# Nanobody design against an OmpA-like domain

The starting design is a 113-residue nanobody (VHH) set against a largely helical patch of an OmpA-like domain-containing protein from Betaproteobacteria. All structures and binding outcomes here come from computation, with no experimental measurements behind them.

Target sequence: MALAIQFEPNSSRVRPVSGPVLGTLVAAMQSPELKTSRFIIEGHADGRGAADRNLRLSQERADEVRLYLVALGVHPSRLRAVGKGASEPVRPGDPAAAENRRVRVVTVE

Starting nanobody: DVQLQASGGGSVQAGGSLRLSCVASQNVSDFGLIGWYRQVPGSQRERVALIFFENIKYAGSVEGRFTISRDNAKNSIYLQMNNLKPEDSAVYYCRAIGQGDYWGQGTQVTVSS

The predicted pose of the binder on its target:
């Protein structure tokens, strides 16, 4: 289920195919195994465009996903949204690759 | 700049029905989450019914009695409330999420026994 939340270029809109993935994440975050854990919602952009724009877009992606998770029942204190710009590509040799436009969920304790 | 206008509340006897409407200023298909929440004074706002992309979820207390729907042509979200009970009395708020988090102004529902 890696890289299941992907985005169009220049967009922070979560694609409809990601609905089931977000539901699965909520169920996991509320499970006995993870109910006391906190999460970082990391937004990422592809390597096109200016660094400051990529940072803003990646933050917007993270914020959008966080909003959905909270609306689906995850307590807001458990989630922090962080934009990474284009600094951590999945495909370093192909900065424009669609896989780089993503949100990644990181467990923090 | 999204505007949500809620209407359709009112007073009804227990067992009655009401239909709430919420009109959005832009296409409701642009939102990944749309829904209805309710709040009794002194309590937290609680989820009632959501459409999350293609999935519908209800609070257990309303399942089987309430139906959420949307009409994309009219940019509208509806809540059909049947077999109303006094504990359903609250201010009902519509909500839309998609590149922002937007709320309607609320509409009062009062159910008398």
């Amino acid at each position: 289920m890696a890289l299941a939340i992907q985005f169009e270029p220049n967009s922070s809109r979560v694609r409809p195919v990601s609905g089931p993935v977000l539901g699965t994440l909520v169920a996991a975050m509320q499970s006995p195994e993870l109910k006391t854990s906190r999460f970082i919602i990391e937004g990422h952009a592809d390597g096109r465009g200016a660094a400051d724009r990529n940072l803003r877009l990646s933050q917007e992606r993270a914020d959008e996903v966080r909003l959905y998770l909270v609306a689906l029942g995850v307590h807001p204190s458990r989630l922090r949204a962080v934009g990474k710009g284009a600094s951590e590509p999945v495909r370093p040799g192909d900065p424009a690759a669609a896989e780089n436009r993503r949100v990644r969920v990181v467990t923090v304790e | 700049d999204v505007q949500l206008q809620a209407s359709g509340g009112g007073s009804v006897q227990a067992g009655g029905s009401l239909r709430l409407s919420c009109v959005a200023s832009q296409n409701v298909s642009d939102f990944g989450l749309i829904g209805w929440y309710r709040q009794v004074p002194g309590s937290q706002r609680e989820r009632v019914a959501l459409i999350f992309f293609e999935n519908i979820k209800y609070a257990g207390s309303v399942e089987g009695r309430f139906t959420i729907s949307r009409d994309n042509a009219k940019n509208s979200i509806y809540l059909q409330m049947n077999n109303l009970k006094p504990e359903d009395s609250a201010v009902y708020y519509c909500r839309a999420i998609g590149q922002g988090d937007y709320w309607g102004q609320g509409t009062q529902v009062t159910v008398s026994s």

Numbering is sequential along each chain, not by an antibody scheme. The nanobody's Leu33 (CDR1), Phe52 (CDR2) and Ile97 (CDR3) gather around target Tyr68, while Phe53 covers target Val14, Pro16 and Gly19. Its Asp30 and Gln99 reach the target's loop residue Arg13, and framework Arg47 hydrogen-bonds to the target backbone at Ala71 and Leu72.

Each mutant is built on and compared with the best design so far. Mutations carry forward only where stated.

## 1. Phe52Glu/Arg95Lys

Phe52 lies against target Gly19, Leu22, Tyr68 and Leu72, and Arg95 in CDR3 grazes target Ala71. Predicted binding is far weaker, with no reliable pose. Placing a carboxylate on that nonpolar surface is probably costly, though Lys95 may contribute.

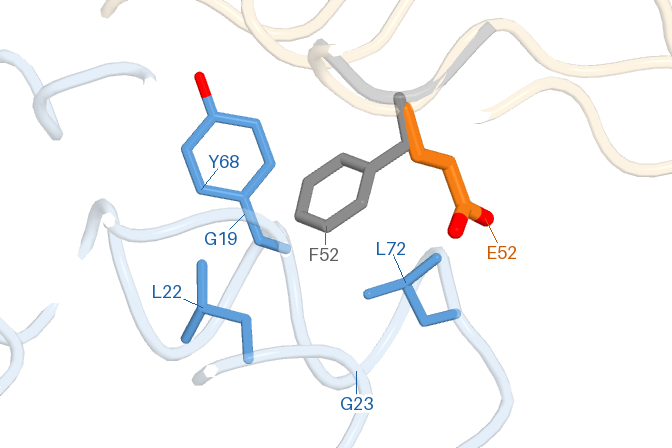
Phe52Glu overlaid on the starting pose near Leu22, Tyr68 and Leu72, with the old side chain gray, the new one orange and target residues blue. Dashes in these pictures mark polar contacts in a single prediction; a bond that most other predictions lack is treated as absent in the text.

## 2. Ile97Val/Gln99Gly

Ile97 contacts target Leu67 and Tyr68, while Gln99 hydrogen-bonds to target Ser12, Arg13 and, through its backbone, Glu64. Computed binding goes up, and both mutations carry forward.

Val97 adds target Ala71 but loses a backbone hydrogen bond to Tyr68, and Gly99 keeps only the Glu64 bond. The nanobody's Arg95 settles against target Ala71, and its Ser29 gains a backbone hydrogen bond to target Arg13, though some other contacts lapse. Smaller side chains may let CDR3 seat better, but neither mutation can be credited alone.

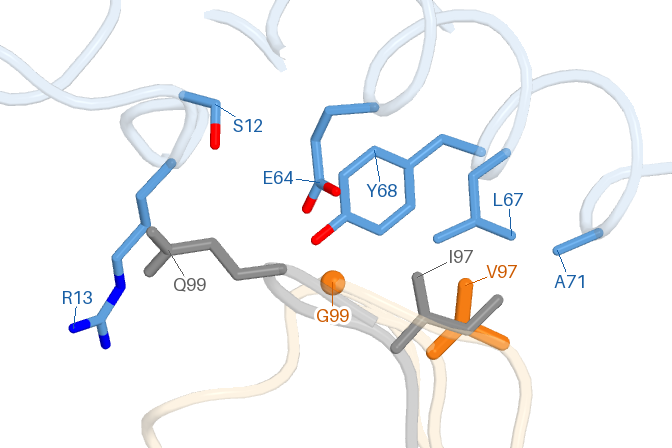
Ile97Val/Gln99Gly beside target Arg13, Glu64, Leu67, Tyr68 and Ala71.

## 3. Asp30Trp

Asp30 forms a salt bridge with target Arg13. The mutation is predicted to be neutral. Trp30 only brushes the arginine, so the salt bridge seems to be worth little, perhaps because water competes for it.

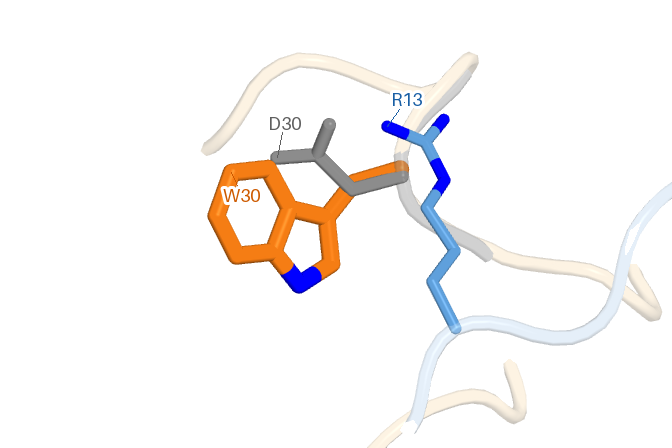
Asp30Trp beside target Arg13.

## 4. Ser29Leu/Gly98Tyr

Ser29 makes a backbone hydrogen bond to target Arg13, and Gly98 lightly touches target Glu64, Leu67 and Tyr68. Predicted affinity decreases sharply, and no dependable pose emerges. A tyrosine may not fit where glycine sits so near the helix, although Leu29 could share the blame.

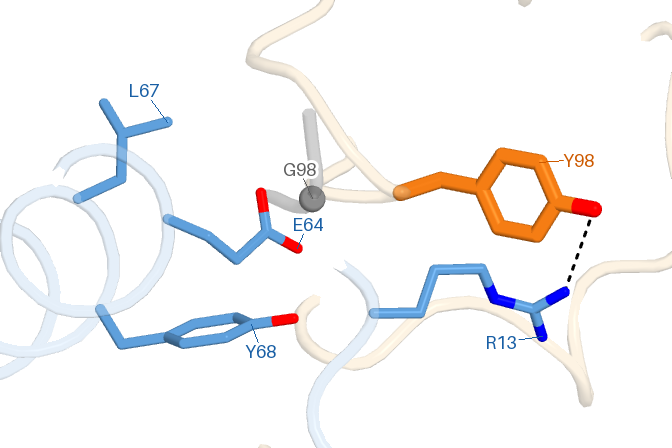
Gly98Tyr among target Arg13, Glu64, Leu67 and Tyr68.

## 5. Ile56Pro

Ile56 in CDR2 has no lasting contact with the target. Computed binding is essentially unchanged. Pro56 also stays clear, and the loop apparently tolerates its rigid ring.

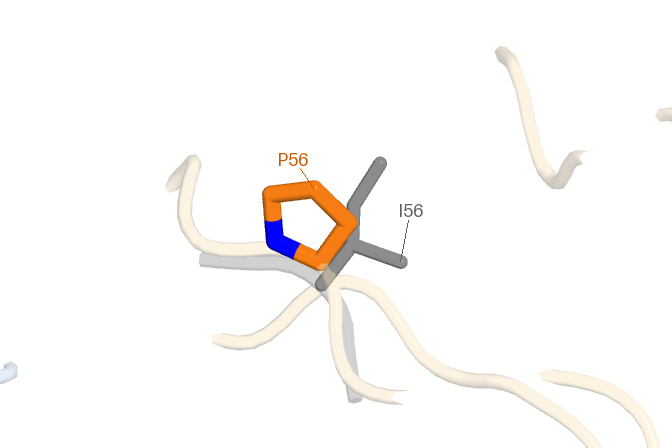
Ile56Pro, with no target residue close enough to draw.

## 6. Gly98His

Gly98, which skims target Glu64, Leu67 and Tyr68, now changes alone. The mutant is predicted to bind far worse. His98 rests on target Arg13, while the nanobody's Ser29 loses its bond to that arginine and Val97 leaves target Ala71. As with tyrosine, a bulky side chain here probably keeps CDR3 from lying close to the helix.

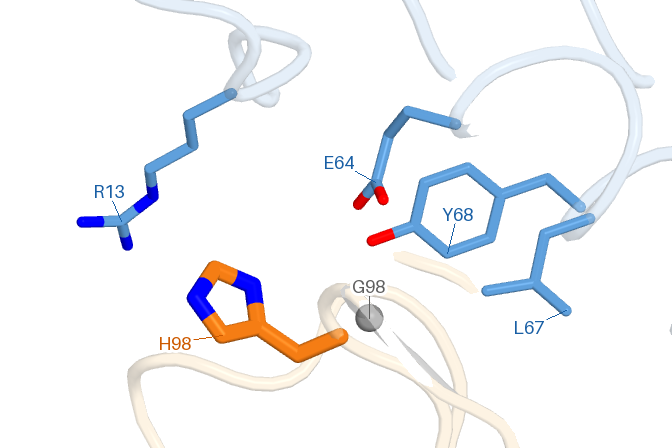
Gly98His among target Arg13, Glu64, Leu67 and Tyr68.

## 7. Phe53Asn

Phe53 covers target Val14, Pro16, Gly19 and, in the best design so far, Tyr68. Computed binding goes down. Asn53 retains only Gly19, and new backbone hydrogen bonds from the nanobody's Asp30 and Val97 do not compensate. A small polar amide likely buries too little of this nonpolar surface.

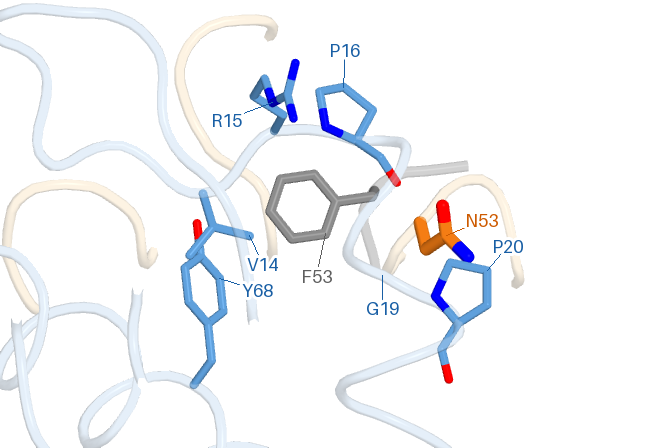
Phe53Asn near target Val14, Pro16, Gly19 and Tyr68.

## 8. Leu33Ile/Gly98Arg

Leu33 sits against target Tyr68, Ala71 and Leu72, and Gly98 just reaches target Glu64, Leu67 and Tyr68. The pair is predicted to be strongly deleterious. Ile33 loses Ala71, Arg98 forms no salt bridge with Glu64, and the nanobody's Phe52 comes away from target Gly19, Leu22 and Tyr68. Crowding at position 98 would fit the earlier mutants, though Ile33 may add to the loss.

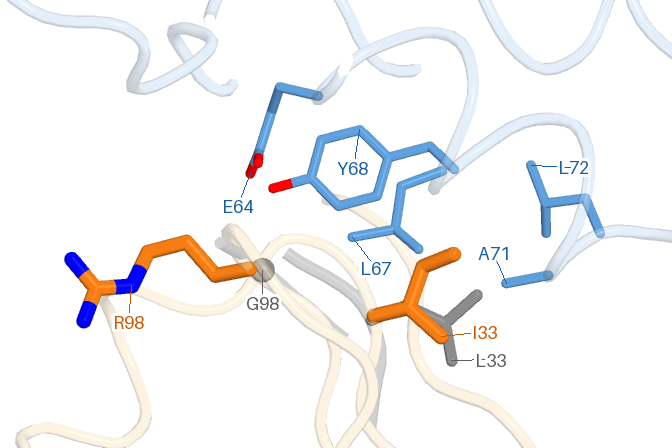
Leu33Ile/Gly98Arg near target Glu64, Leu67, Tyr68, Ala71 and Leu72.

## 9. Leu33Met/Glu54Trp

Leu33 contacts target Tyr68, Ala71 and Leu72, while Glu54 in CDR2 leans on target Pro16. Predicted binding is weaker. Met33 gives up Leu72, and Trp54 reaches nothing beyond Pro16. Poorer coverage of Leu72 is a plausible cause, but the two effects cannot be separated.

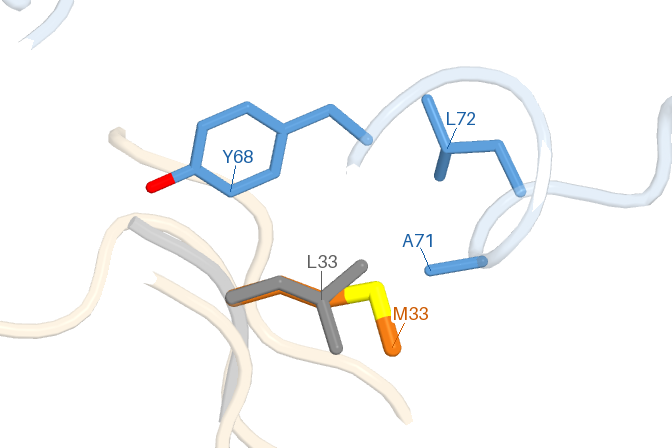
Leu33Met facing target Tyr68, Ala71 and Leu72.

## 10. Asp30Glu

Asp30 pairs with the positive charge of target Arg13. Predicted affinity stays about level. The longer Glu30 hardly meets the arginine, and the nanobody's Ser29 loses its bond to it, again suggesting that these polar links matter little.

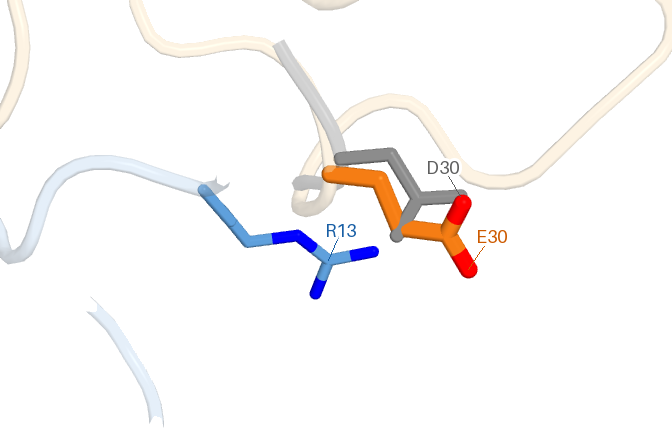
Asp30Glu beside target Arg13.

## 11. Gly32Trp/Phe52Thr

The backbone of Gly32 hydrogen-bonds to target Tyr68, and Phe52 spans target Gly19, Leu22, Tyr68 and Leu72. Computed binding goes down steeply, leaving no trustworthy pose. Threonine is probably too small to replace the ring, and tryptophan may crowd Tyr68; either could be responsible.

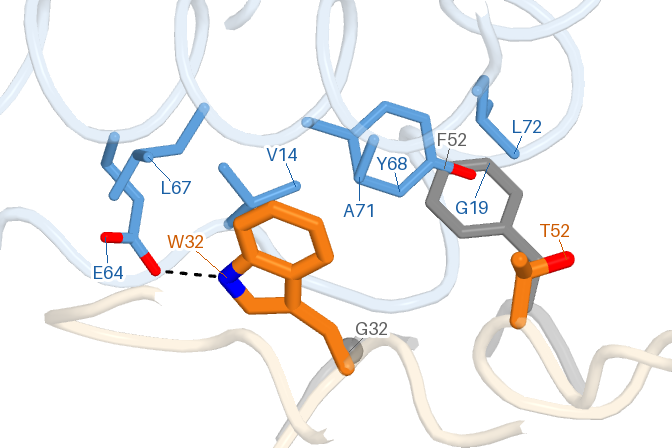
Gly32Trp/Phe52Thr near target Gly19, Tyr68 and Leu72.

## 12. Gly32Asp/Leu33Tyr

Gly32 bonds through its backbone to target Tyr68, and Leu33 touches target Tyr68, Ala71 and Leu72. Together the mutations are predicted to be neutral. Tyr33 keeps all three contacts and hydrogen-bonds to the Ala71 backbone. Asp32 takes over the salt bridge to target Arg13 from Asp30, while the nanobody's Phe53 leaves target Tyr68. Gains and losses may simply cancel.

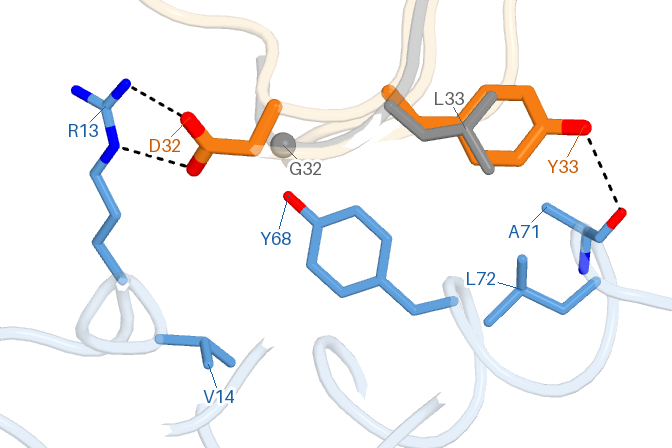
Gly32Asp/Leu33Tyr near target Arg13, Tyr68, Ala71 and Leu72.

## 13. Phe52Gln/Arg95Phe

Phe52 rests on target Gly19, Leu22, Tyr68 and Leu72, while Arg95 lies against target Ala71 and hydrogen-bonds to its backbone. Predicted affinity decreases. The pose shifts, Gln52 only grazes Leu72, and Phe95 keeps the Ala71 contact without the hydrogen bond. Losing the ring at position 52 is a likely cause, as with glutamate and threonine, though each came with a second mutation.

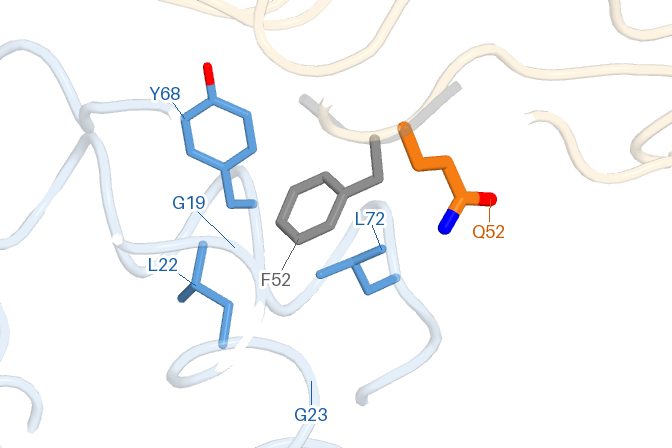
Phe52Gln near target Gly19, Leu22, Tyr68 and Leu72.

## 14. Arg95Ile/Val97Tyr

Arg95 bonds to the backbone of target Ala71, and Val97 fits against target Leu67, Tyr68 and Ala71. The nanobody is predicted to bind much worse and has no well-defined pose. Tyrosine may overfill a space that accepts valine or isoleucine, and Ile95 cannot make arginine's side-chain hydrogen bond.

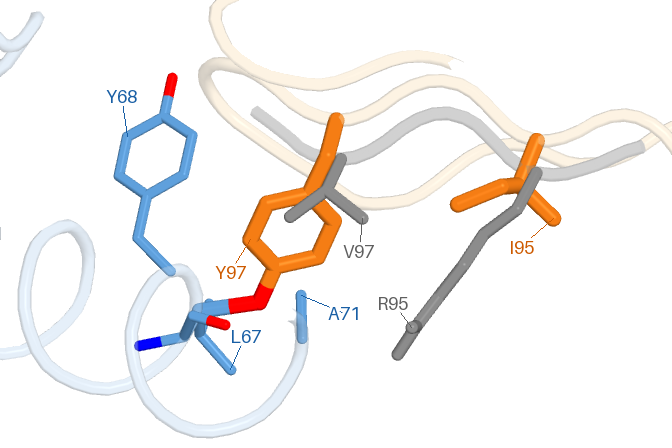
Arg95Ile/Val97Tyr facing target Leu67, Tyr68 and Ala71.

## 15. Asp30Trp/Phe31Met

Asp30 holds its salt bridge to target Arg13, and Phe31 makes slight contact with target Tyr68. Predicted binding is stronger, so this becomes the best design so far.

Trp30 now lies against Arg13, while Met31 still only brushes Tyr68. The nanobody's Ser29 loses its bond to target Arg13, and its Leu33 leaves target Tyr68. Since Asp30Trp alone is neutral, the flexible methionine may help the indole settle on the arginine, a favorable partner for aromatic rings.

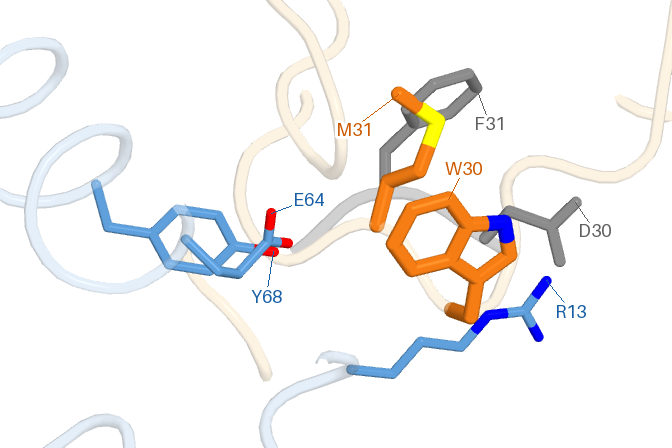
Asp30Trp/Phe31Met near target Arg13, Glu64 and Tyr68.

## 16. Trp30Asp

Trp30, which rests on target Arg13, reverts to aspartate while Met31 stays. The reversion is predicted to be deleterious. Asp30 contacts the arginine and restores the salt bridge, but the nanobody's Leu33 loses target Ala71. Tryptophan therefore contributes when Met31 is present, suggesting that the two work together.

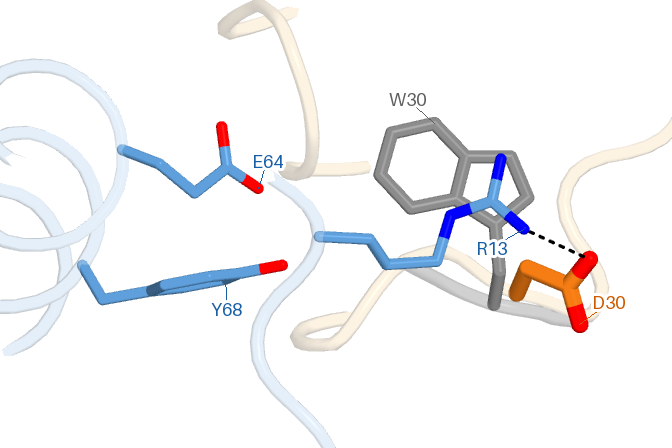
Trp30Asp near target Arg13, Glu64 and Tyr68.

## 17. Trp30Asp/Gly99Arg

Trp30 leans on target Arg13, and the backbone of Gly99 hydrogen-bonds to target Glu64. Computed binding goes down. Asp30 now only skims target Tyr68, and Arg99 keeps the Glu64 bond but brings its positive charge up against Arg13. Repulsion is plausible, yet Trp30Asp alone already weakens predicted binding, so the cost of Arg99 is uncertain.

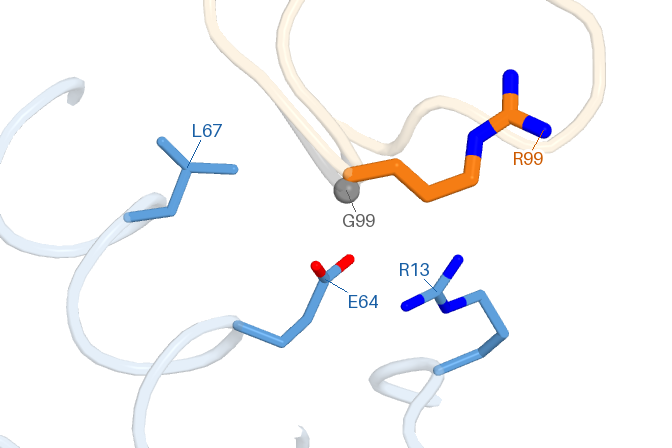
Gly99Arg near target Arg13, Glu64 and Leu67.

## 18. Lys57Phe

Lys57 in CDR2 makes no persistent contact with the target. Predicted affinity increases, and the mutation is kept. Phe57 makes no persistent contact either, so the interface contacts do not explain the gain.

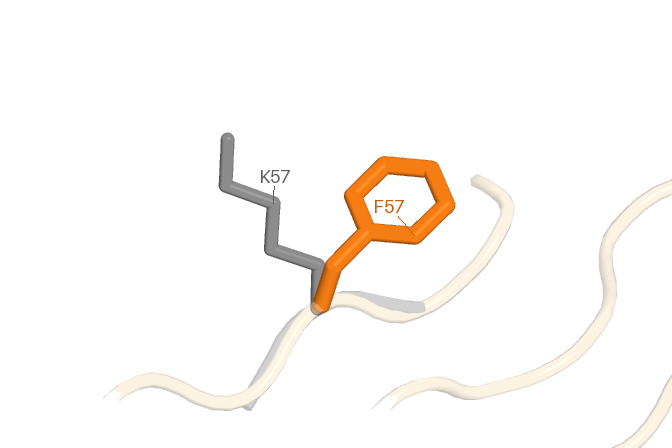
Lys57Phe, with no target residue near enough to show.

## Final design

The best design overall is mutant 18, which carries Asp30Trp/Phe31Met/Lys57Phe/Ile97Val/Gln99Gly. It is predicted to bind far better than the starting nanobody, with a confidently modelled interface.

Final sequence: DVQLQASGGGSVQAGGSLRLSCVASQNVSWMGLIGWYRQVPGSQRERVALIFFENIFYAGSVEGRFTISRDNAKNSIYLQMNNLKPEDSAVYYCRAVGGGDYWGQGTQVTVSS

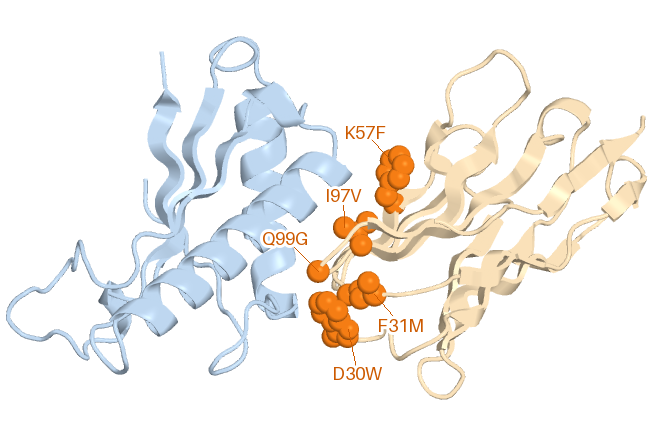
The final complex, with the target pale blue, the nanobody pale orange and the mutated side chains as orange spheres.

## What the target wants from a binder

The predictions favor nonpolar coverage of the patch around target Tyr68. On the nanobody, Phe52 covers target Gly19, Leu22, Tyr68 and Leu72, and Phe53 extends that cover to Val14 and Pro16. Position 33 appears to need a side chain that reaches both target Ala71 and Leu72, as leucine and tyrosine do.

Along the target helix from Glu64 to Ala71, the predictions favor a compact CDR3: valine at 97 and glycines at 98 and 99, with Arg95 alongside. Backbone hydrogen bonds join the nanobody's Gly32 to target Tyr68 and its Gly99 to target Glu64. At target Arg13, Trp30 supported by Met31 is predicted to do better than a salt bridge. Phe57 also helps computed binding, for no evident reason.

The clearest things to avoid are a bulky side chain at nanobody position 98 and a small polar one at 53. Polar replacements at 52 and large rings at 32 or 97 also look unfavorable, although that evidence comes only from double mutants.